Designing a nanobody against a DUF6471 domain-containing protein from Bacillota

Target sequence: MNIKNEIKSYLAATGITMTELVERLNKDLPEDKKTSVQNLSNKLSRGSLRYDEAHQIAVAIGKRIEWVDNKKDDGQ

Starting nanobody, numbered sequentially along the chain: QVQLQESGGGLVQAGGSLRLSCAASGRGLFVATMGWYRQAPGKERELVATINFLGSTKYADSVRGRFTIARDNAKNTVYLQMNSLNPEDTAVYYCNAKQPLFGDSGAVDYWGQGTQVTVSS

A model of the two together, with the target as the first chain:
């Protein structure tokens, strides 16, 4: 699994730049609590993104992460 | 510019019910844990109920079975249904949103101004 490539695909599909994503993540935060493009890029490259951070990115680009039931089955 | 606005407080007889609402405006608080706290005169603010972004709830023992917290993410609103109220529930009720910080282990707390609930005997 490559979370960096997945998130970059969603950014490309929505037309949102890394800079714009960071602006959305930082909205209404105190200056000393804001993140940077470099910090986000590093987390993506190192695979160090927390689960709550992944949800925040999804919401910032108009998406939602959901758990859905596995389709195991019954055969149909 | 996140703001939390409580409503639905008031005076009610013991045994009665009230429903509190807390509407959030400003940034989306989808990942925040939302909750209600209360403070009676001369006492410290205490937890009443929380609901996290996955829908998991937590209640103070004193309200379990009587109060229900729910959230409506489409309206950015959290509700507290309070049934079987007794005079000991009299307090100012505050809405809280605890938003985790991106890239940091801390959180930002947002608080409403409070709504008074008074339960007469």
């Amino acid at each position: 699994m490559n979370i960096k490539n997945e998130i970059k695909s969603y950014l490309a599909a929505t037309g949102i730049t890394m800079t714009e994503l960071v602006e959305r993540l930082n909205k209404d935060l105190p200056e000393d609590k804001k993140t940077s493009v470099q910090n986000l890029s590093n987390k993506l490259s190192r695979g160090s993104l927390r689960y709550d951070e992944a949800h925040q990115i999804a919401v910032a680009i108009g998406k939602r992460i959901e758990w859905v039931d596995n389709k195991k089955d019954d055969g149909q | 510019q996140v703001q939390l606005q409580e409503s639905g407080g008031g005076l009610v007889q013991a045994g009665g019910s009230l429903r509190l609402s807390c509407a959030a405006s400003g940034r989306g608080l989808f990942v925040a844990t939302m909750g209600w706290y209360r403070q009676a005169p001369g006492k410290e603010r205490e937890l009443v109920a929380t609901i996290n972004f996955l829908g998991s709830t937590k209640y103070a023992d004193s309200v379990r079975g009587r109060f229900t917290i729910a959230r409506d993410n489409a309206k950015n609103t959290v509700y507290l249904q309070m049934n079987s109220l007794n005079p000991e529930d009299t307090a100012v009720y505050y809405c809280n949103a605890k938003q985790p910080l991106f890239g940091d282990s801390g959180a930002v707390d947002y608080w409403g101004q409070g709504t008074q609930v008074t339960v007469s005997s």

All structures and binding effects described here are calculated, not measured.

The first design makes Gly28Phe/Val108Ile, in CDR1 and CDR3 of a starting nanobody that has no reliable pose from which to read contacts. Predicted affinity increases, and both mutations are kept. Phe28 lies against target Leu25, Gln56 and Val59, while Ile108 only grazes target Pro30. The ring probably contributes more, by covering nonpolar surface that glycine cannot reach, though the mutations are not tested separately.

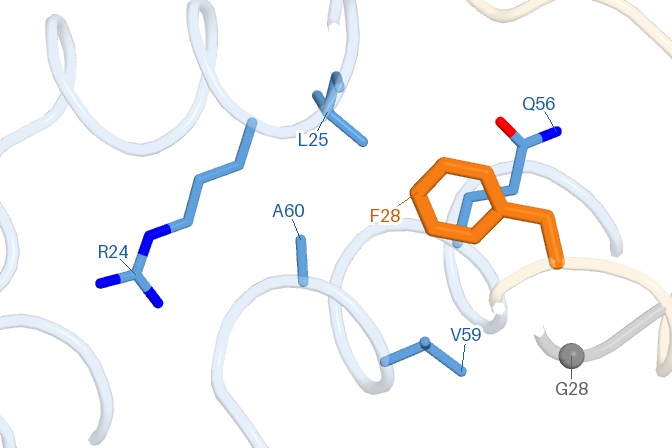
Gly28Phe near target Leu25, Gln56 and Val59, with the old binder laid onto the new pose, the old residue gray, the new orange and the target blue. In every panel, a dashed line is a polar contact in that particular model; the text counts only contacts that most of the models share.

Pro100Arg/Leu101Thr/Phe102Ser rewrites the middle of CDR3. Pro100 touches target Asp52 and Gln56, Leu101 meets target Leu29 and Lys33, and Phe102 sits among target Leu25, Thr35, Leu40, Lys43, Leu49, Glu53 and Ile57. The calculation disfavors the design and finds no reliable pose. Polar replacements presumably strip the loop of its hydrophobic anchor.

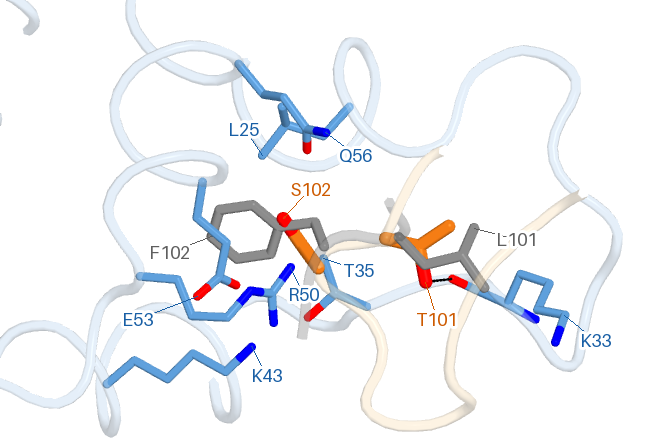
Leu101Thr and Phe102Ser near target Leu25, Lys33, Thr35 and Glu53.

Phe28Leu/Leu101Arg changes the ring lying on target Leu25, Gln56 and Val59, and the leucine that touches target Leu29 and Lys33 and hydrogen-bonds through its backbone to target Arg50. Predicted affinity is much lower, and the pose becomes uncertain. Leucine may cover less of the ring's patch, and arginine would bring positive charge close to the target's lysine.

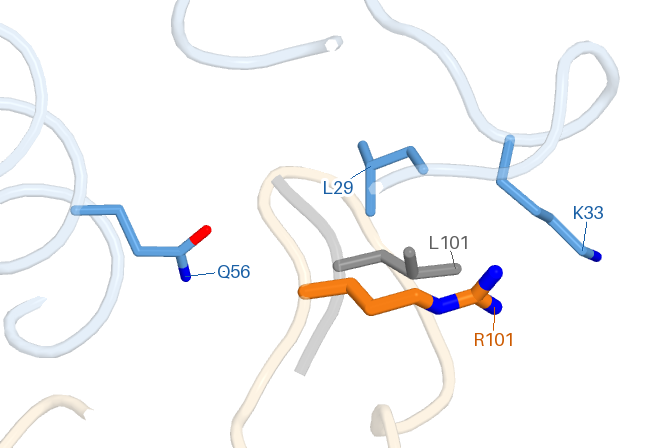
Leu101Arg with target Leu29, Lys33 and Gln56.

In Val31Pro/Ile108Glu, the outgoing CDR1 valine rests on target Asp52, His55 and Gln56, and the isoleucine brushes target Pro30. Predicted affinity decreases. Pro31 keeps the same partners, Glu108 lightly touches target Pro30 and Lys33, and the binder's Phe28 even gains target Ala60. The contacts do not explain the loss, although proline may constrain CDR1 unfavorably.

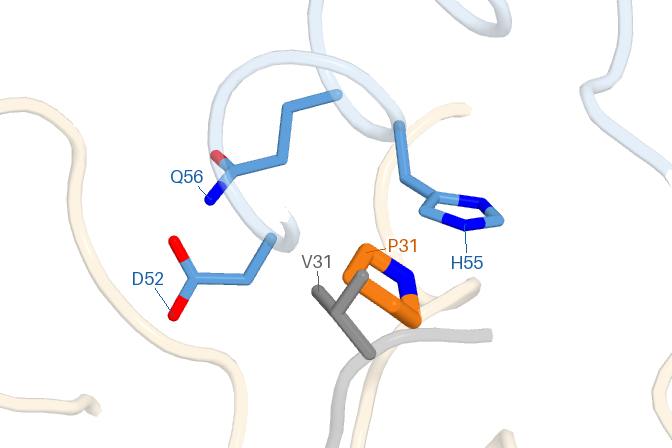
Val31Pro with target Asp52, His55 and Gln56.

Leu101Trp/Gly103Asp replaces the leucine beside target Leu29 and Lys33, and a glycine whose backbone hydrogen-bonds to target Glu53. The pair is predicted to be deleterious, and no dependable pose emerges. Tryptophan may be too bulky, and aspartate would add both a side chain and a negative charge near the target's glutamate.

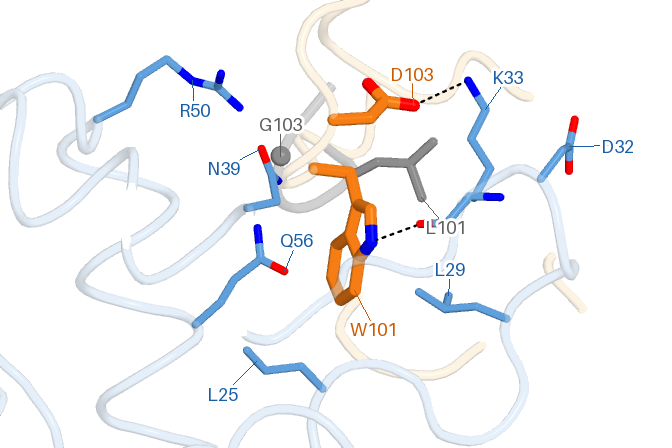
Leu101Trp and Gly103Asp near target Leu29, Lys33, Asn39 and Arg50.

Phe28Met/Phe102Pro exchanges two rings, one on target Leu25, Gln56 and Val59, the other in the pocket lined by target Leu25, Leu40, Leu49 and Ile57. Predicted affinity decreases sharply, with no settled binding mode. Both replacements are nonpolar, which suggests that shape matters too: methionine is flexible, and proline is short and restricts the backbone.

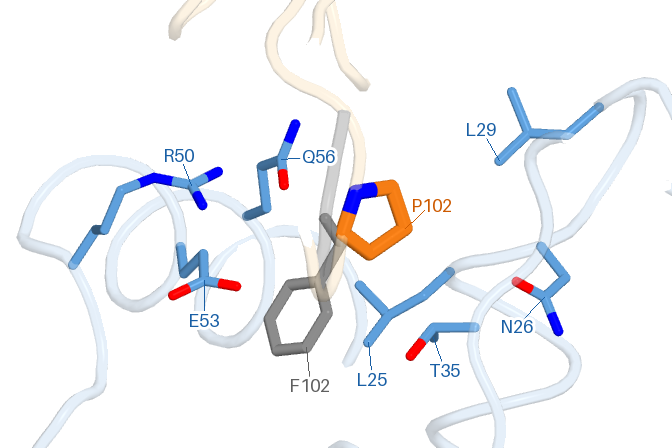
Phe102Pro near target Leu25, Thr35, Glu53 and Gln56.

Phe28Asn/Val31Pro alters CDR1 where it meets target Leu25, Gln56 and Val59 through the phenylalanine, and target Asp52, His55 and Gln56 through the valine. This design is disfavored by the calculation and cannot be placed with confidence. Since Pro31 appeared earlier in a design that kept its pose, the small, polar asparagine is the likelier reason for losing it.

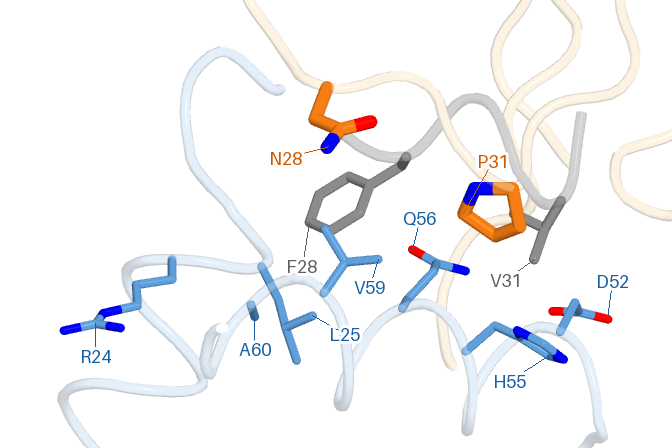
Phe28Asn and Val31Pro near target Leu25, Asp52, His55, Gln56 and Val59.

Val31Leu/Asp104Ser changes the same valine on target Asp52, His55 and Gln56, along with a CDR3 aspartate in slight contact with target Arg50. Predicted affinity is higher, making this the best design so far, and both mutations carry forward. Leu31 keeps the valine's partners, and Ser104 forms a backbone hydrogen bond to target Arg50. Elsewhere in the binder, Phe102 gains target Gln56 and the Gly103 backbone bonds to target Asn39, while Gln1 loses target Asp28. CDR3 seems to seat better, though either mutation could be responsible.

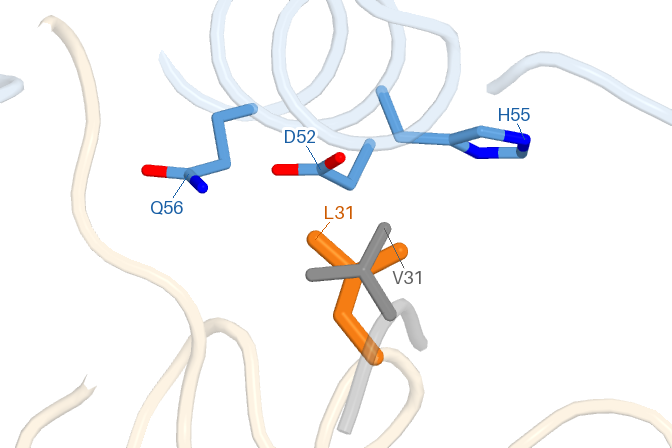
Val31Leu with target Asp52, His55 and Gln56.

Phe30His/Gly103Leu acts on a CDR1 ring lying against target His55 and Val59, and on the glycine now bonded to target Asn39 and Glu53. The calculation strongly disfavors it and yields no trustworthy pose. Histidine is a more polar cover for the target's valine, and leucine may crowd out the close backbone approach that glycine allows.

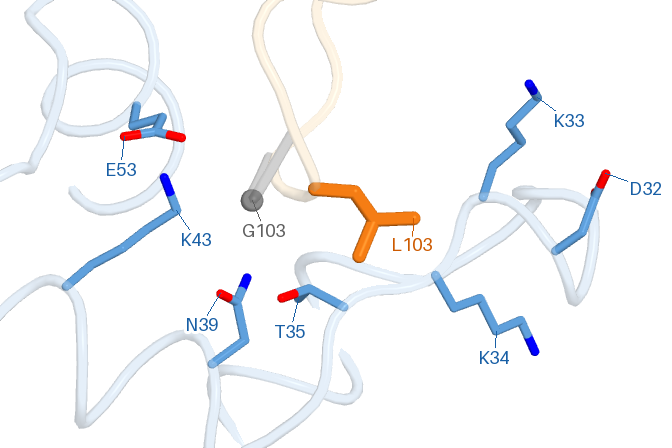
Gly103Leu near target Thr35, Asn39, Lys43 and Glu53.

Phe28Tyr/Phe53Val/Phe102Leu changes a phenylalanine in each CDR: the first now touches target Gln56 and Val59, the second target Tyr51, and the third the hydrophobic pocket. Predicted affinity is far lower, and the pose is no longer well defined. Leucine may underfill the pocket, but the added hydroxyl at binder position 28 or the missing CDR2 ring could also contribute.

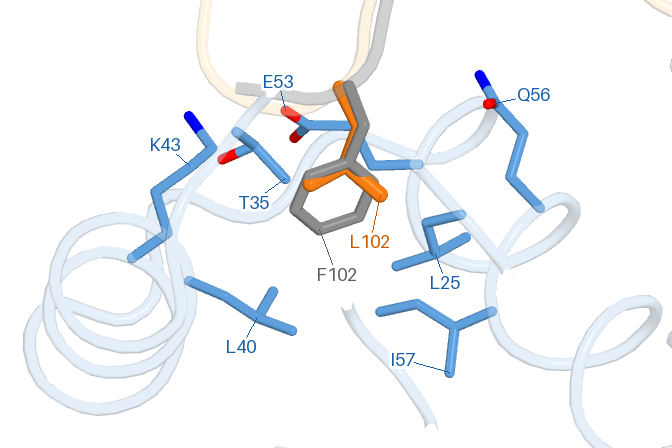
Phe102Leu near target Leu25, Leu40, Glu53 and Ile57.

In Leu29Ile/Ser105Asp/Ala107Thr, the binder's leucine has no lasting target contact, the serine skims target Arg50, and the alanine skims target Lys33. The set is predicted to be beneficial, and all three mutations join the best design so far. Asp105 forms a salt bridge with target Arg50, while Ile29 stays off the target and Thr107 remains marginal. The charge pair is the most plausible source of the gain, though it is not isolated.

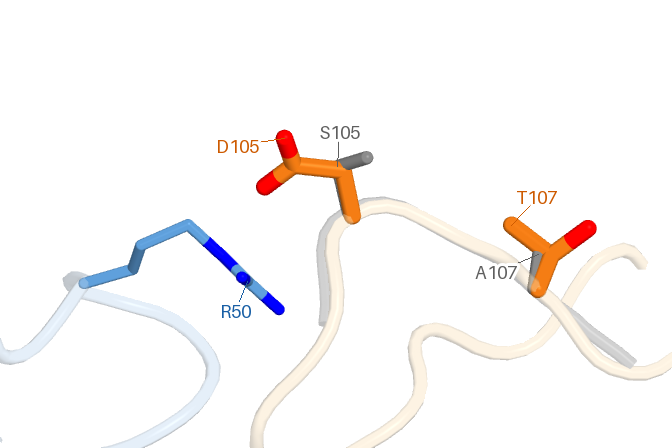
Ser105Asp and Ala107Thr, with target Arg50.

Phe30Ile/Phe102Tyr replaces the ring on target His55 and Val59 and the ring in the pocket. A large decrease in predicted affinity follows, with no convincing pose. Tyrosine's hydroxyl may find neither room nor a partner among the target's leucines, and isoleucine lacks a flat face to lay against the target's histidine.

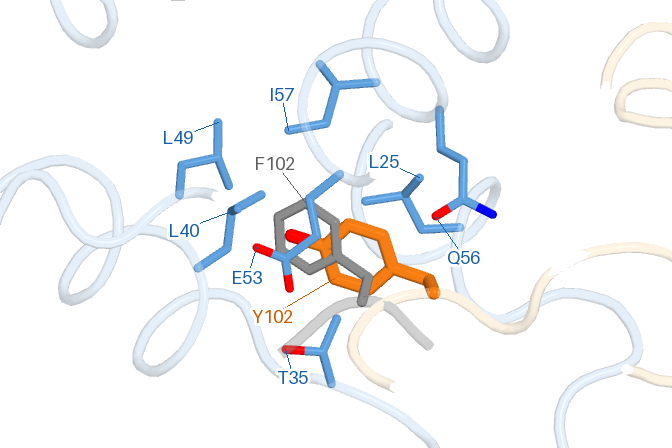
Phe102Tyr near target Leu25, Leu40, Leu49 and Ile57.

Asn52Thr/Leu54Asp/Ser56Arg changes CDR2 residues that make no persistent contact with the target. Predicted affinity is essentially unchanged, and the mutations are not kept. The new residues do not engage the target either, so their charges probably face solvent.

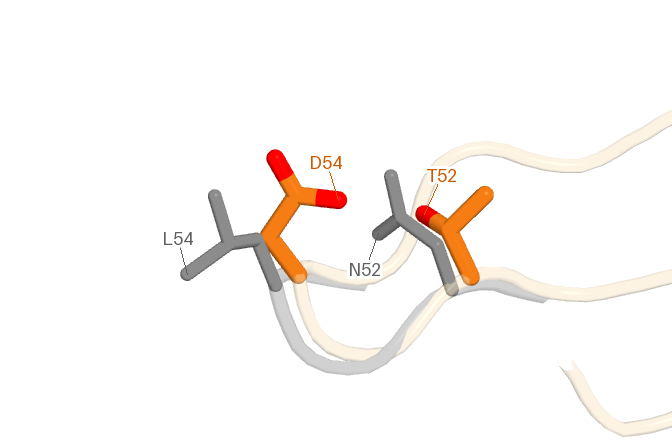
Asn52Thr and Leu54Asp, with no target residue near enough to draw.

Phe53Ser/Leu54Asp replaces the CDR2 ring that touches target Tyr51, together with its noncontacting neighbor. The pair is predicted to be neutral and is set aside. Neither new residue holds a contact, so the aromatic pairing appears dispensable. That also makes Phe53Val a less likely cause of the earlier loss with three phenylalanines changed.

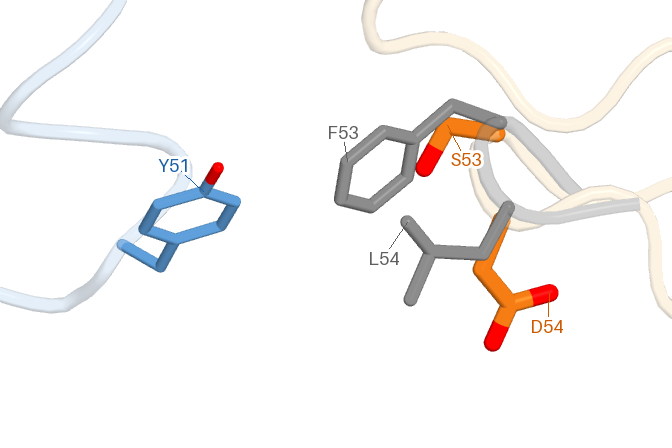
Phe53Ser and Leu54Asp, with target Tyr51.

Asn52Thr/Leu54Asp/Gln99Ile combines two CDR2 mutations with one early in CDR3, all at positions without a stable target contact. The calculation is indifferent, and the best design so far stands. The replacements also stay off the interface, and although the binder's Phe102 loses target Gln56, that contact seems to matter little.

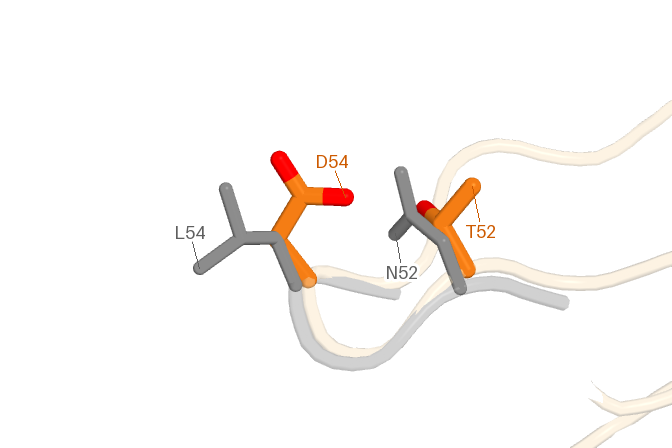
Asn52Thr and Leu54Asp, with no target residue within drawing range.

Leu31Arg/Thr107Arg changes the leucine on target Asp52, His55 and Gln56, and the threonine at the edge of target Lys33. Predicted affinity decreases greatly. Arg31 retains only target His55, forming no salt bridge with target Asp52, and Arg107 still just grazes the lysine. The binder's Phe30, Phe53 and Ile108 also lose target His55, Tyr51 and Pro30, respectively. Long, charged side chains seem to loosen the fit on both sides of the interface.

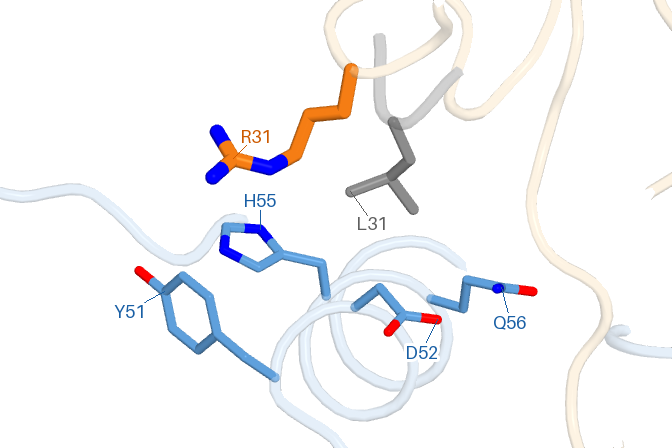
Leu31Arg with target Tyr51, Asp52, His55 and Gln56.

Leu31Asp/Gly103Leu/Asp105Arg alters that same leucine, the glycine bonded to target Asn39 and Glu53, and the aspartate paired with target Arg50. The design is strongly disfavored by the calculation and has no reliable pose. Each mutation is a plausible cause: Asp31 would face target Asp52, Leu103 could obstruct the backbone bonds, and Arg105 would trade attraction for repulsion.

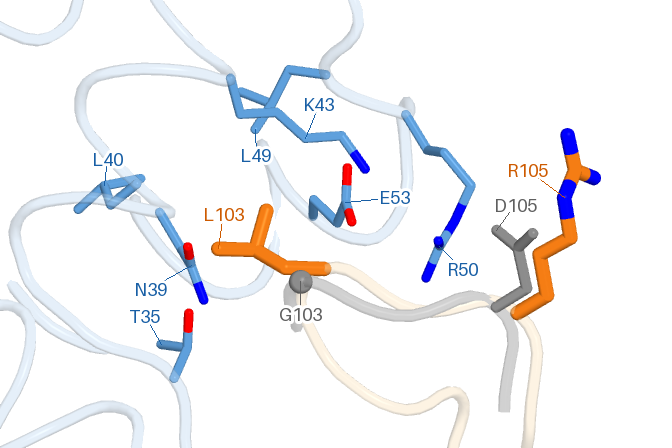
Gly103Leu and Asp105Arg near target Asn39, Arg50 and Glu53.

The best design overall carries Gly28Phe/Leu29Ile/Val31Leu/Asp104Ser/Ser105Asp/Ala107Thr/Val108Ile. Its predicted affinity is far higher than the starting nanobody's, and its interface is modelled with moderate confidence.

Its sequence is: QVQLQESGGGLVQAGGSLRLSCAASGRFIFLATMGWYRQAPGKERELVATINFLGSTKYADSVRGRFTIARDNAKNTVYLQMNSLNPEDTAVYYCNAKQPLFGSDGTIDYWGQGTQVTVSS

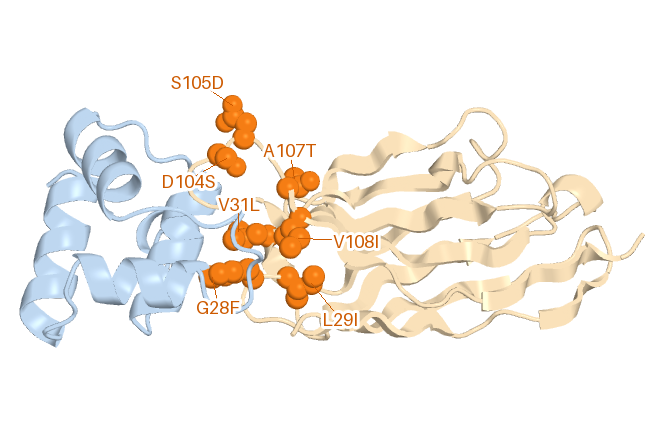
The whole complex, with the target pale blue, the binder pale orange and side chains that differ from the start as orange spheres.

The predictions favor a binder that anchors CDR3 with Phe102 in the target pocket formed by Leu25, Leu40, Leu49 and Ile57. Around that ring, they favor Pro100 against target Asp52, a medium-sized hydrophobic residue such as Leu101 against target Leu29 and Lys33, and Gly103 with its backbone bonded to target Asn39 and Glu53. Target Arg50 is best met by backbone hydrogen bonds from the binder's Leu101 and Ser104 and by an acid at binder position 105. In CDR1, the preference is for Phe28, Phe30 and an aliphatic Leu31 along the target helix bearing Asp52, His55, Gln56 and Val59, with the binder's Arg27 bonding to the backbone of target Arg24. The CDR2 positions tried have little predicted effect.

The calculations argue against replacing the binder's Phe28, Phe30 or Phe102, even conservatively, and against a side chain at its position 103, proline or charge at 31, and arginine at 101, 105 or 107. Because mutations always came in groups, these preferences for individual positions remain inferences.